Interviewer: This site on bacterial chorismate mutase mixes exposed leucines and valines with arginines, a glutamate and open loop backbone. A binder has to cover the greasy parts while giving polar groups something in exchange for their water. Ours is a nanobody, and both chains are numbered sequentially, with no antibody scheme.

The target is: MLFGIRGATTVVANTQEQILAETKKLLQALFTANGIDIASPEHTLVSIIFTTTPDLNAEFPAKAARLLGLTQVPLLGCVETAVPHGLSLCIRVLIHAYLPEGTKVKHIYLNEAAQLRPDWQA

The starting binder is: EVQLVESGGGVVQPGGSLRLSCAASGFTISKRASYWYRQAAGIERELIASIWSNGETGYVDSVKGRFTISRDNSENTMYLQMNSLRAEDTGLYYCAALSRSTGYDDYGLNYWGQGTLVTVSS

Folding the sequences together gives this model.
């Protein structure tokens, strides 16, 4: 059955190291929480979309997925709309995946992003 | 009413030091990710330093080692200690802090101060 899975995290600075490390942590948390085995991802993972707030341009978050071995999964990166007063240093993901029927999807919000969807963390 | 009020800006010579303050009211600053931005003339506003609710800090490379972000929770105030100032540090300095999630989506906003001017000139 096809599911949408959401996640978000923040970094402390616009650096390549921070973007890659925190995106990797977010993806691993999402895969573990939802029972996604990335050893054979092409039958489970349909796509991963990454977005960043406009203040993040030191690296592509999608590179973290490549470094995890997701070389055959479609990945798309976008910059978010620069809404005035928008929050800072945030990386968001949307995963489309086939999971077993009856799966309770777990959305994962890490670091300062945990304040964005308190209703999904209960 | 939520407010962030910057102070401590002024004119200094190259190599000098300055301490900016960001006094928060209407919320507890230690419970929110908080930031310093600067904006030089003709340039987009740049995030230069952050401090998370857990006390973790981050800096862009251009200020790392020269600037220190901190806070005093008893005064509900965040600081930016700026040392070894350079002409390129001239600009309007803003503080910002993560506001609240709406639960409507996972977008967030910052509270913003009105800015304090720092001029580094001979």
């Amino acid at each position: 059955m096809l599911f949408g899975i959401r996640g978000a995290t923040t970094v402390v600075a616009n650096t390549q190291e921070q973007i890659l490390a925190e995106t990797k942590k977010l993806l691993q948390a999402l895969f573990t929480a939802n029972g996604i085995d990335i050893a054979s991802p092409e039958h489970t993972l349909v796509s991963i979309i990454f977005t960043t707030t406009p203040d993040l341009n030191a690296e592509f978050p999608a590179k973290a997925a490549r470094l995890l071995g997701l070389t055959q999964v479609p990945l798309l990166g976008c910059v978010e709309t620069a809404v005035p007063h928008g929050l800072s240093l945030c990386i968001r993901v949307l995963i489309h995946a086939y999971l077993p029927e009856g799966t309770k999807v777990k959305h994962i919000y890490l670091n300062e992003a945990a304040q964005l969807r308190p209703d999904w963390q209960a | 009413e939520v407010q962030l009020v910057e102070s401590g800006g002024g004119v200094v010579q190259p190599g000098g030091s300055l301490r900016l303050s960001c006094a928060a009211s209407g919320f507890t600053i230690s419970k929110r990710a908080s930031y310093w931005y600067r904006q030089a003339a003709g340039i987009e506003r740049e995030l230069i330093a952050s401090i998370w609710s857990n006390g973790e800090t981050g800096y862009v490379d251009s200020v790392k080692g020269r600037f220190t972000i901190s806070r005093d929770n008893s005064e509900n105030t965040m600081y930016l200690q700026m040392n070894s100032l350079r002409a390129e540090d001239t600009g309007l300095y803003y503080c910002a802090a993560l506001s609240r999630s709406t639960g409507y989506d996972d977008y967030g906003l910052n509270y913003w101060g009105q800015g304090t001017l720092v001029t580094v000139s001979s």

Designer: Every structure and effect here is computed from a predicted interface, with nothing measured in a lab. Each mutant is compared with the parent, the best design so far.

Interviewer: What happens with binder Trp52 to Leu, Glu56 to Ile and Gly103 to Pro?

Designer: In CDR2, Trp52 covers target Thr10, Val11, Val12, Asn111 and Glu112, and Glu56 meets Val12. Gly103, in CDR3, has no steady partner. Predicted affinity is far lower, and no reliable complex emerges. Lost coverage or a kinked CDR3 could be responsible, but the substitutions can't be separated.

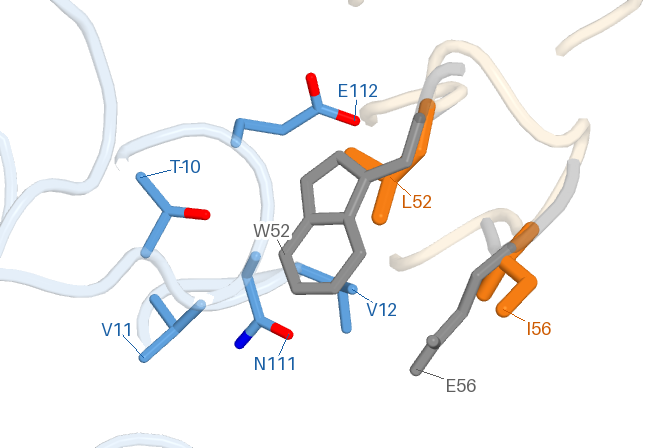
Trp52 to Leu and Glu56 to Ile, with old side chains gray, new ones orange, and target residues, including Val12 and Glu112, blue. Only one of the repeated predictions is pictured each time, with dashes for its possible hydrogen bonds; the text follows the consensus of the predictions, so the two can differ.

Interviewer: And Gly58 to Val with Tyr107 to Arg?

Designer: Gly58, in CDR2, grazes target Val12 and Ala13, while CDR3's Tyr107 rests against target Arg92. The pair is predicted to be very harmful, leaving the binder's placement uncertain. Valine may lack room, or the two arginines may repel.

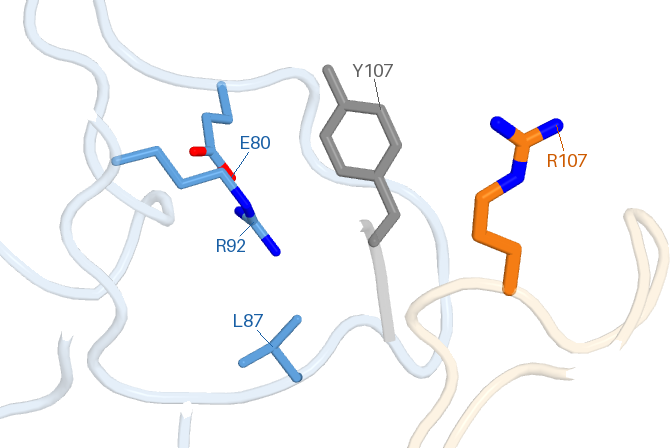
Tyr107 to Arg, overlaid on the parent's pose, near target Glu80, Leu87 and Arg92.

Interviewer: What about Ile29 to Leu, Glu56 to Lys and Leu109 to Glu?

Designer: Ile29, in CDR1, makes no lasting contact; Glu56 touches target Val12, and CDR3's Leu109 touches target His85. Predicted affinity is about the same, so the parent stays. Both contacts survive, and Lys56 adds a salt bridge to target Glu22. Binder Tyr35 gains target Leu89 while binder Trp112 loses His85, so the changes may cancel.

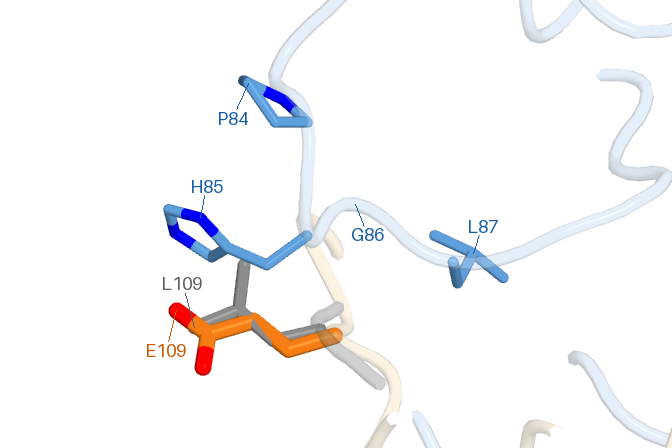
Leu109 to Glu beside target Pro84 through Leu87.

Interviewer: Ser101 to Gly, alone?

Designer: This CDR3 serine leans on target Leu116. The substitution is predicted to be harmless, but brings no gain and isn't kept. Glycine only brushes target Gln115 and Leu116, suggesting the serine side chain contributes little.

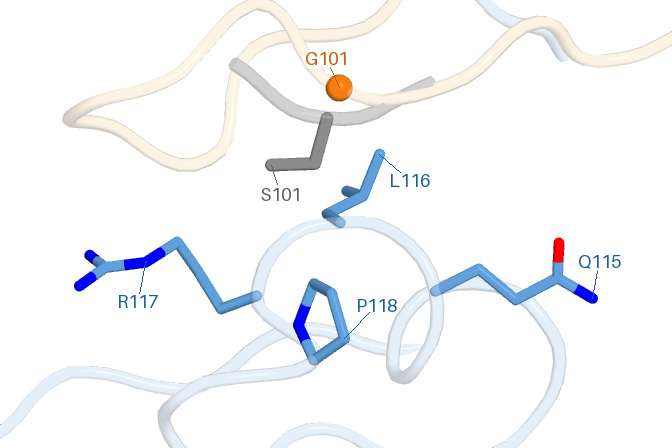
Ser101 to Gly near target Gln115 and Leu116.

Interviewer: How does Ala33 to Arg fare?

Designer: Ala33, in CDR1, sits against target Glu112. The mutant is predicted to bind much more weakly, with no dependable pose. Although the charges are complementary, the space probably can't accommodate arginine.

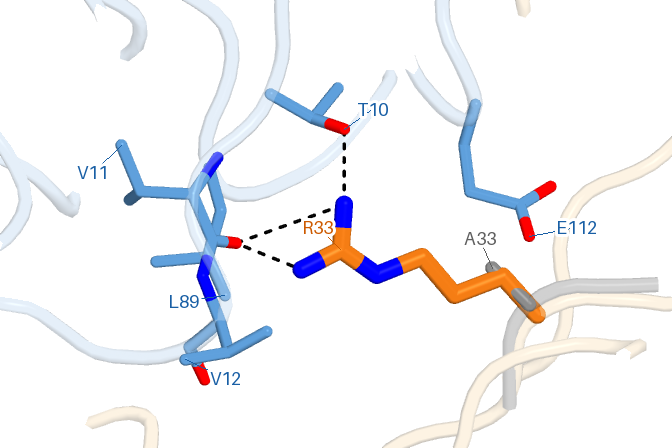
Ala33 to Arg with target Val12, Leu89 and Glu112.

Interviewer: Thr57 to His with Tyr107 to Leu?

Designer: Thr57, in CDR2, skims target Val12, and Tyr107 lies against target Arg92. Predicted affinity is essentially unchanged, and the parent stays. His57 still skims Val12, while Leu107 lightly touches target Arg92 and Leu116. Binder Tyr35 gains target Leu89, and binder Glu56 loses Val12. The ring at 107 seems dispensable.

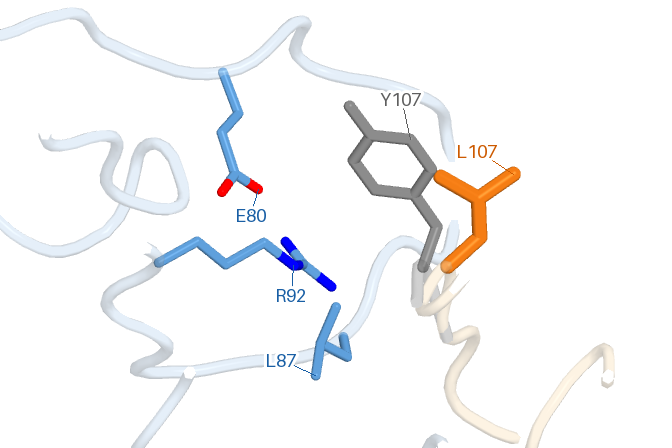
Tyr107 to Leu near target Glu80, Leu87 and Arg92.

Interviewer: What of Asp106 to Asn, Tyr107 to Ala and Leu109 to Ala, all in CDR3?

Designer: Asp106 forms salt bridges with target Arg6 and Arg92 and a hydrogen bond with target Tyr109. The other two contact target Arg92 and His85, respectively. Together the substitutions are predicted to be very harmful, and no convincing complex forms. Removing a negative charge between two arginines is the likeliest cause, though the alanines may contribute.

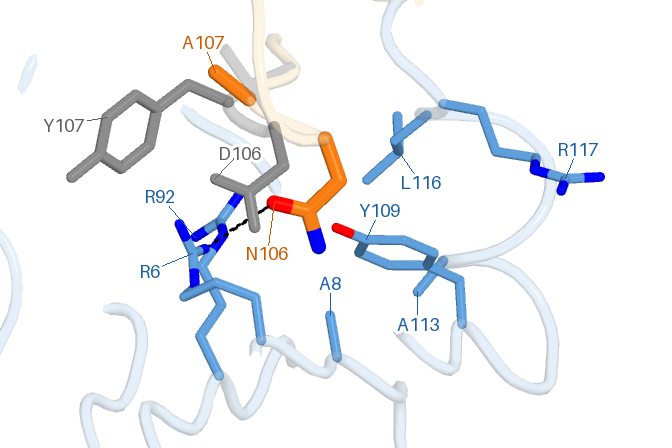
Asp106 to Asn and Tyr107 to Ala with target Arg6, Arg92 and Tyr109.

Interviewer: And Arg100 to Pro with Ser101 to Gly?

Designer: Arg100, also in CDR3, has no steady target contact, and Ser101 meets target Leu116. This mutant is predicted to bind more tightly and becomes the parent. Pro100 has no steady partner either, and Gly101 just brushes target Gln115 and Leu116, so contacts don't explain it. Since glycine alone is neutral, proline makes the difference in this pairing, perhaps by favoring the loop's bound shape.

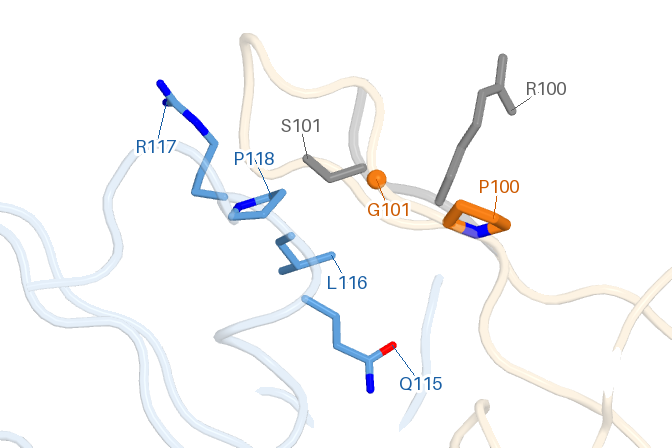
Arg100 to Pro and Ser101 to Gly near target Gln115 through Pro118.

Interviewer: Thr57 to Ile, Tyr59 to Ile and Asp106 to Met?

Designer: The two CDR2 residues lightly touch the target's Val12 loop, while Asp106 bridges target Arg6 and Arg92. Predicted affinity is much lower. The isoleucines remain peripheral, and Met106 scarcely reaches the arginines. Binder Asp105 takes over the Arg6 salt bridge, apparently without making up for the lost carboxylate.

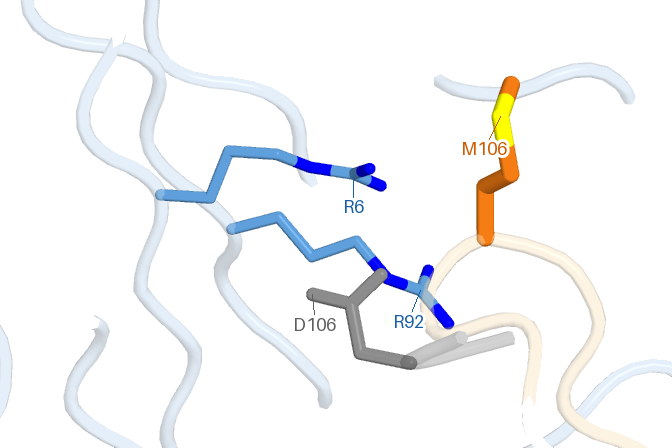
Asp106 to Met near target Arg6 and Arg92, with the parent overlaid on the mutant's pose.

Interviewer: What about Gly58 to Pro with Leu98 to Gln?

Designer: Gly58 grazes target Val12 and Ala13, and CDR3's Leu98 nestles against target Leu87. Much weaker binding is predicted, with no trustworthy arrangement. Proline could distort the backbone, or glutamine could spoil a hydrophobic contact.

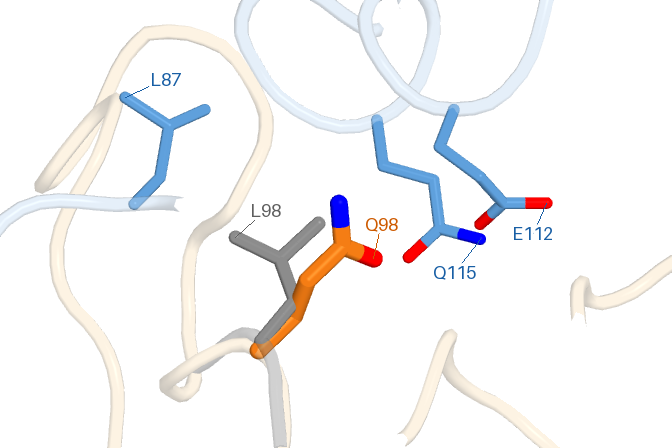
Leu98 to Gln, overlaid on the parent's pose, with target Leu87, Glu112 and Gln115.

Interviewer: Gly58 to Leu with Gly103 to Met?

Designer: Both glycines make only glancing contacts, Gly58 with target Val12 and Ala13, and Gly103 now with target Leu116, Arg117 and Asp119. This is predicted to be very harmful, and the pose is unresolved. Three mutants replacing Gly58 share that fate, hinting that glycine suits the position, though each carries another substitution.

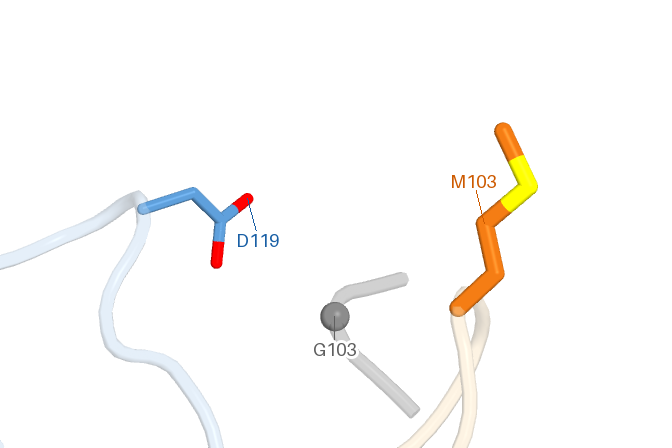
Gly103 to Met, overlaid on the parent's pose, near target Asp119.

Interviewer: How about Arg32 to Trp, Glu56 to Arg and Gly108 to Tyr?

Designer: Arg32, in CDR1, hydrogen-bonds to target Gln115, Glu56 touches target Val12, and CDR3's Gly108 pairs backbone to backbone with target Leu87. Predicted affinity falls steeply, and the binder can't be placed reliably. A ring at 108 may obstruct that pairing, although losing Arg32 could also matter.

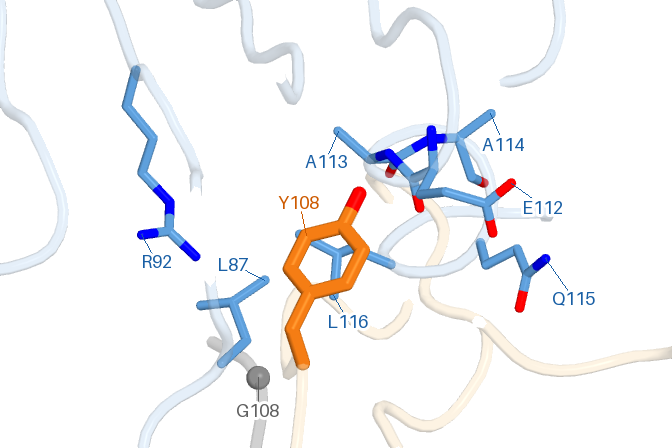
Gly108 to Tyr, overlaid on the parent's pose, among target Leu87, Arg92 and Leu116.

Interviewer: And Leu109 to Tyr?

Designer: The binder's Leu109 rests on target His85. The substitution is predicted to be helpful and is carried forward. The tyrosine lightly touches the target loop from Val83 to Leu87. Broad, shallow coverage may suit that loop, but no firm new contact explains the gain.

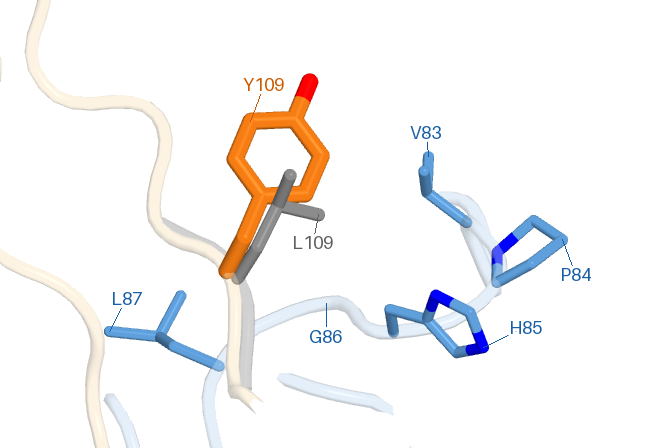
Leu109 to Tyr beside target Val83 through Leu87.

Interviewer: Arg32 to Tyr, Tyr35 to Gly and Ser50 to Glu?

Designer: Arg32 bonds to target Gln115, CDR1's Tyr35 lies against target Ser88, and CDR2's Ser50 hydrogen-bonds to the backbone of target Val12. The mutant is predicted to bind far more weakly, without a credible pose. Disturbing all these interactions is probably too much, but their shares are unknown.

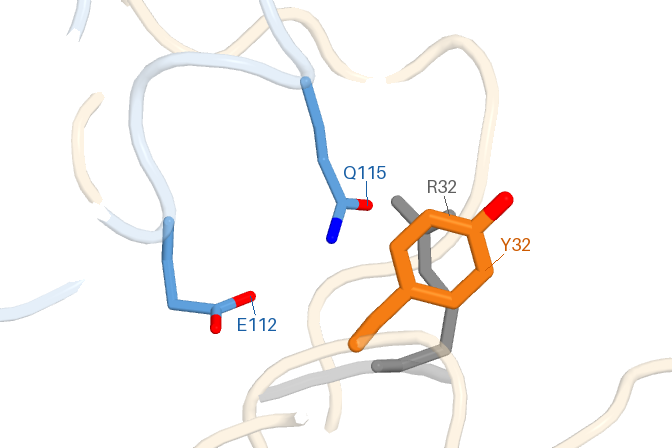
Arg32 to Tyr, overlaid on the parent's pose, near target Glu112 and Gln115.

Interviewer: What happens with Arg32 to Lys, Tyr59 to Ser and Gly101 to Asp?

Designer: Arg32 has its Gln115 bond, Tyr59 skims target Val12 and Ala13, and Gly101 skims target Gln115 and Leu116. Predicted affinity is lower. Lys32 and Ser59 preserve those contacts, and binder Trp112 gains a hydrogen bond to target His85. However, Asp101 has no steady partner and binder Asp106 loses Leu116, so CDR3 may sit less snugly.

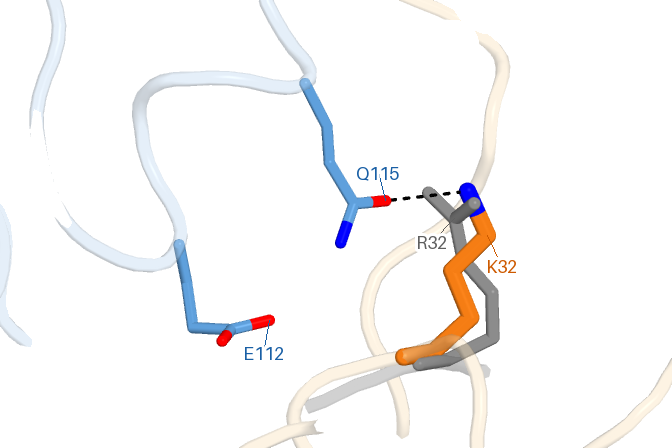
Arg32 to Lys with target Glu112 and Gln115.

Interviewer: Trp52 to Asp, Asn54 to Lys and Tyr104 to Asp?

Designer: Trp52 spans target Thr10 to Val12, Asn111 and Glu112. Nearby Asn54 grazes Glu112, and CDR3's Tyr104 grazes target Arg117. Predicted affinity is higher, making this the parent. Asp52 retains Val12 and Glu112 despite the like charge, Lys54 brushes Asn111 and Glu112, and Asp104 has no lasting contact. Binder Gly101 gains a backbone hydrogen bond with target Gln115, while binder Glu56 loses Val12 and binder Asp106 loses its salt bridge to target Arg92. The new bond and lysine's charge may outweigh the losses.

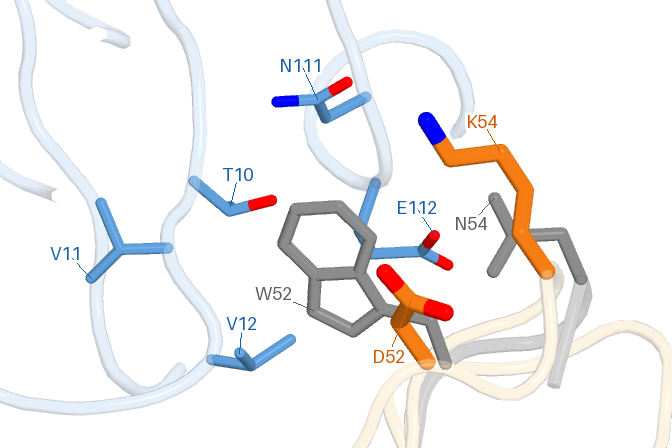
Trp52 to Asp and Asn54 to Lys near target Val12, Asn111 and Glu112.

Interviewer: And Lys54 to Asn?

Designer: Lys54 sits at the edge of target Asn111 and Glu112. Reverting it is predicted to be harmful, so lysine stays. Asparagine grazes only Glu112. This isolates a benefit of lysine in this parent, plausibly from easing repulsion between binder Asp52 and target Glu112.

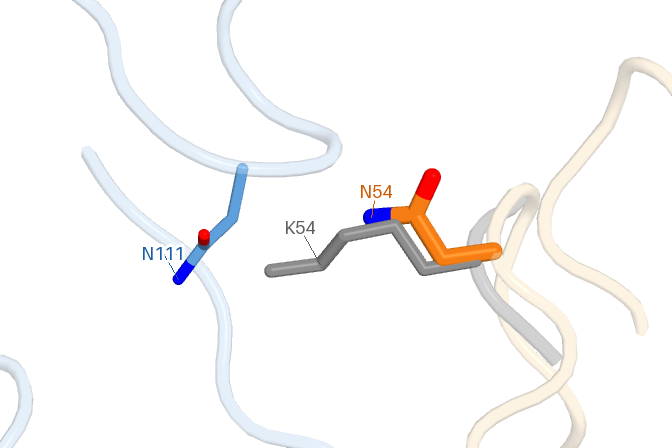
Lys54 to Asn beside target Asn111.

Interviewer: Which design comes out best?

Designer: The one carrying Asp52, Lys54, Pro100, Gly101, Asp104 and Tyr109. It is predicted to bind far more tightly than the start, with a confidently modelled interface.

Its sequence is: EVQLVESGGGVVQPGGSLRLSCAASGFTISKRASYWYRQAAGIERELIASIDSKGETGYVDSVKGRFTISRDNSENTMYLQMNSLRAEDTGLYYCAALSPGTGDDDYGYNYWGQGTLVTVSS

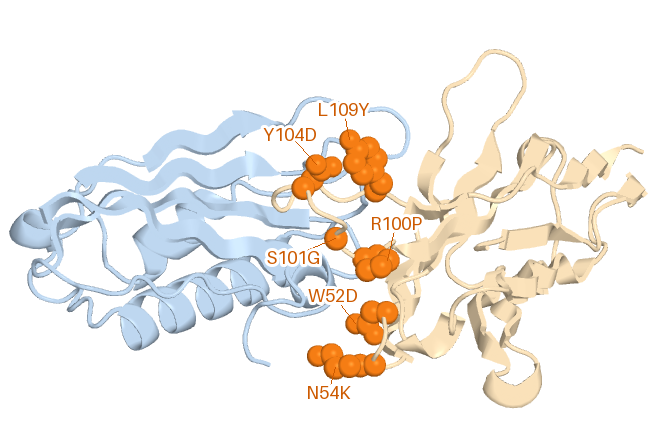
The final complex, with target pale blue, binder pale orange and side chains that differ from the start as orange spheres.

Interviewer: So what does this target want from a binder?

Designer: The predictions favor a carboxylate at binder 106, facing target Arg6 and Tyr109. Around it in CDR3, they favor proline and glycine at 100 and 101, and tyrosine at 109. They retain binder Leu98 against target Leu87, and backbone hydrogen bonds from binder Gly108 and Asn110 to that same loop. Binder Tyr35 and Tyr37 meet target Ser88, binder Ser50 bonds to target Val12, and a hydrogen-bond donor at binder 32 reaches target Gln115, though none of these contacts is tested alone.

Near target Glu112, they favor a binder with small Ala33, hydrogen-bonding Ser53 and, alongside Asp52, positive Lys54. Rings at binder 52 and 107 appear optional. The predictions argue against arginine at 33 and, less certainly because substitutions come together, against losing the charge at 106 or replacing the glycines at 58 and 108.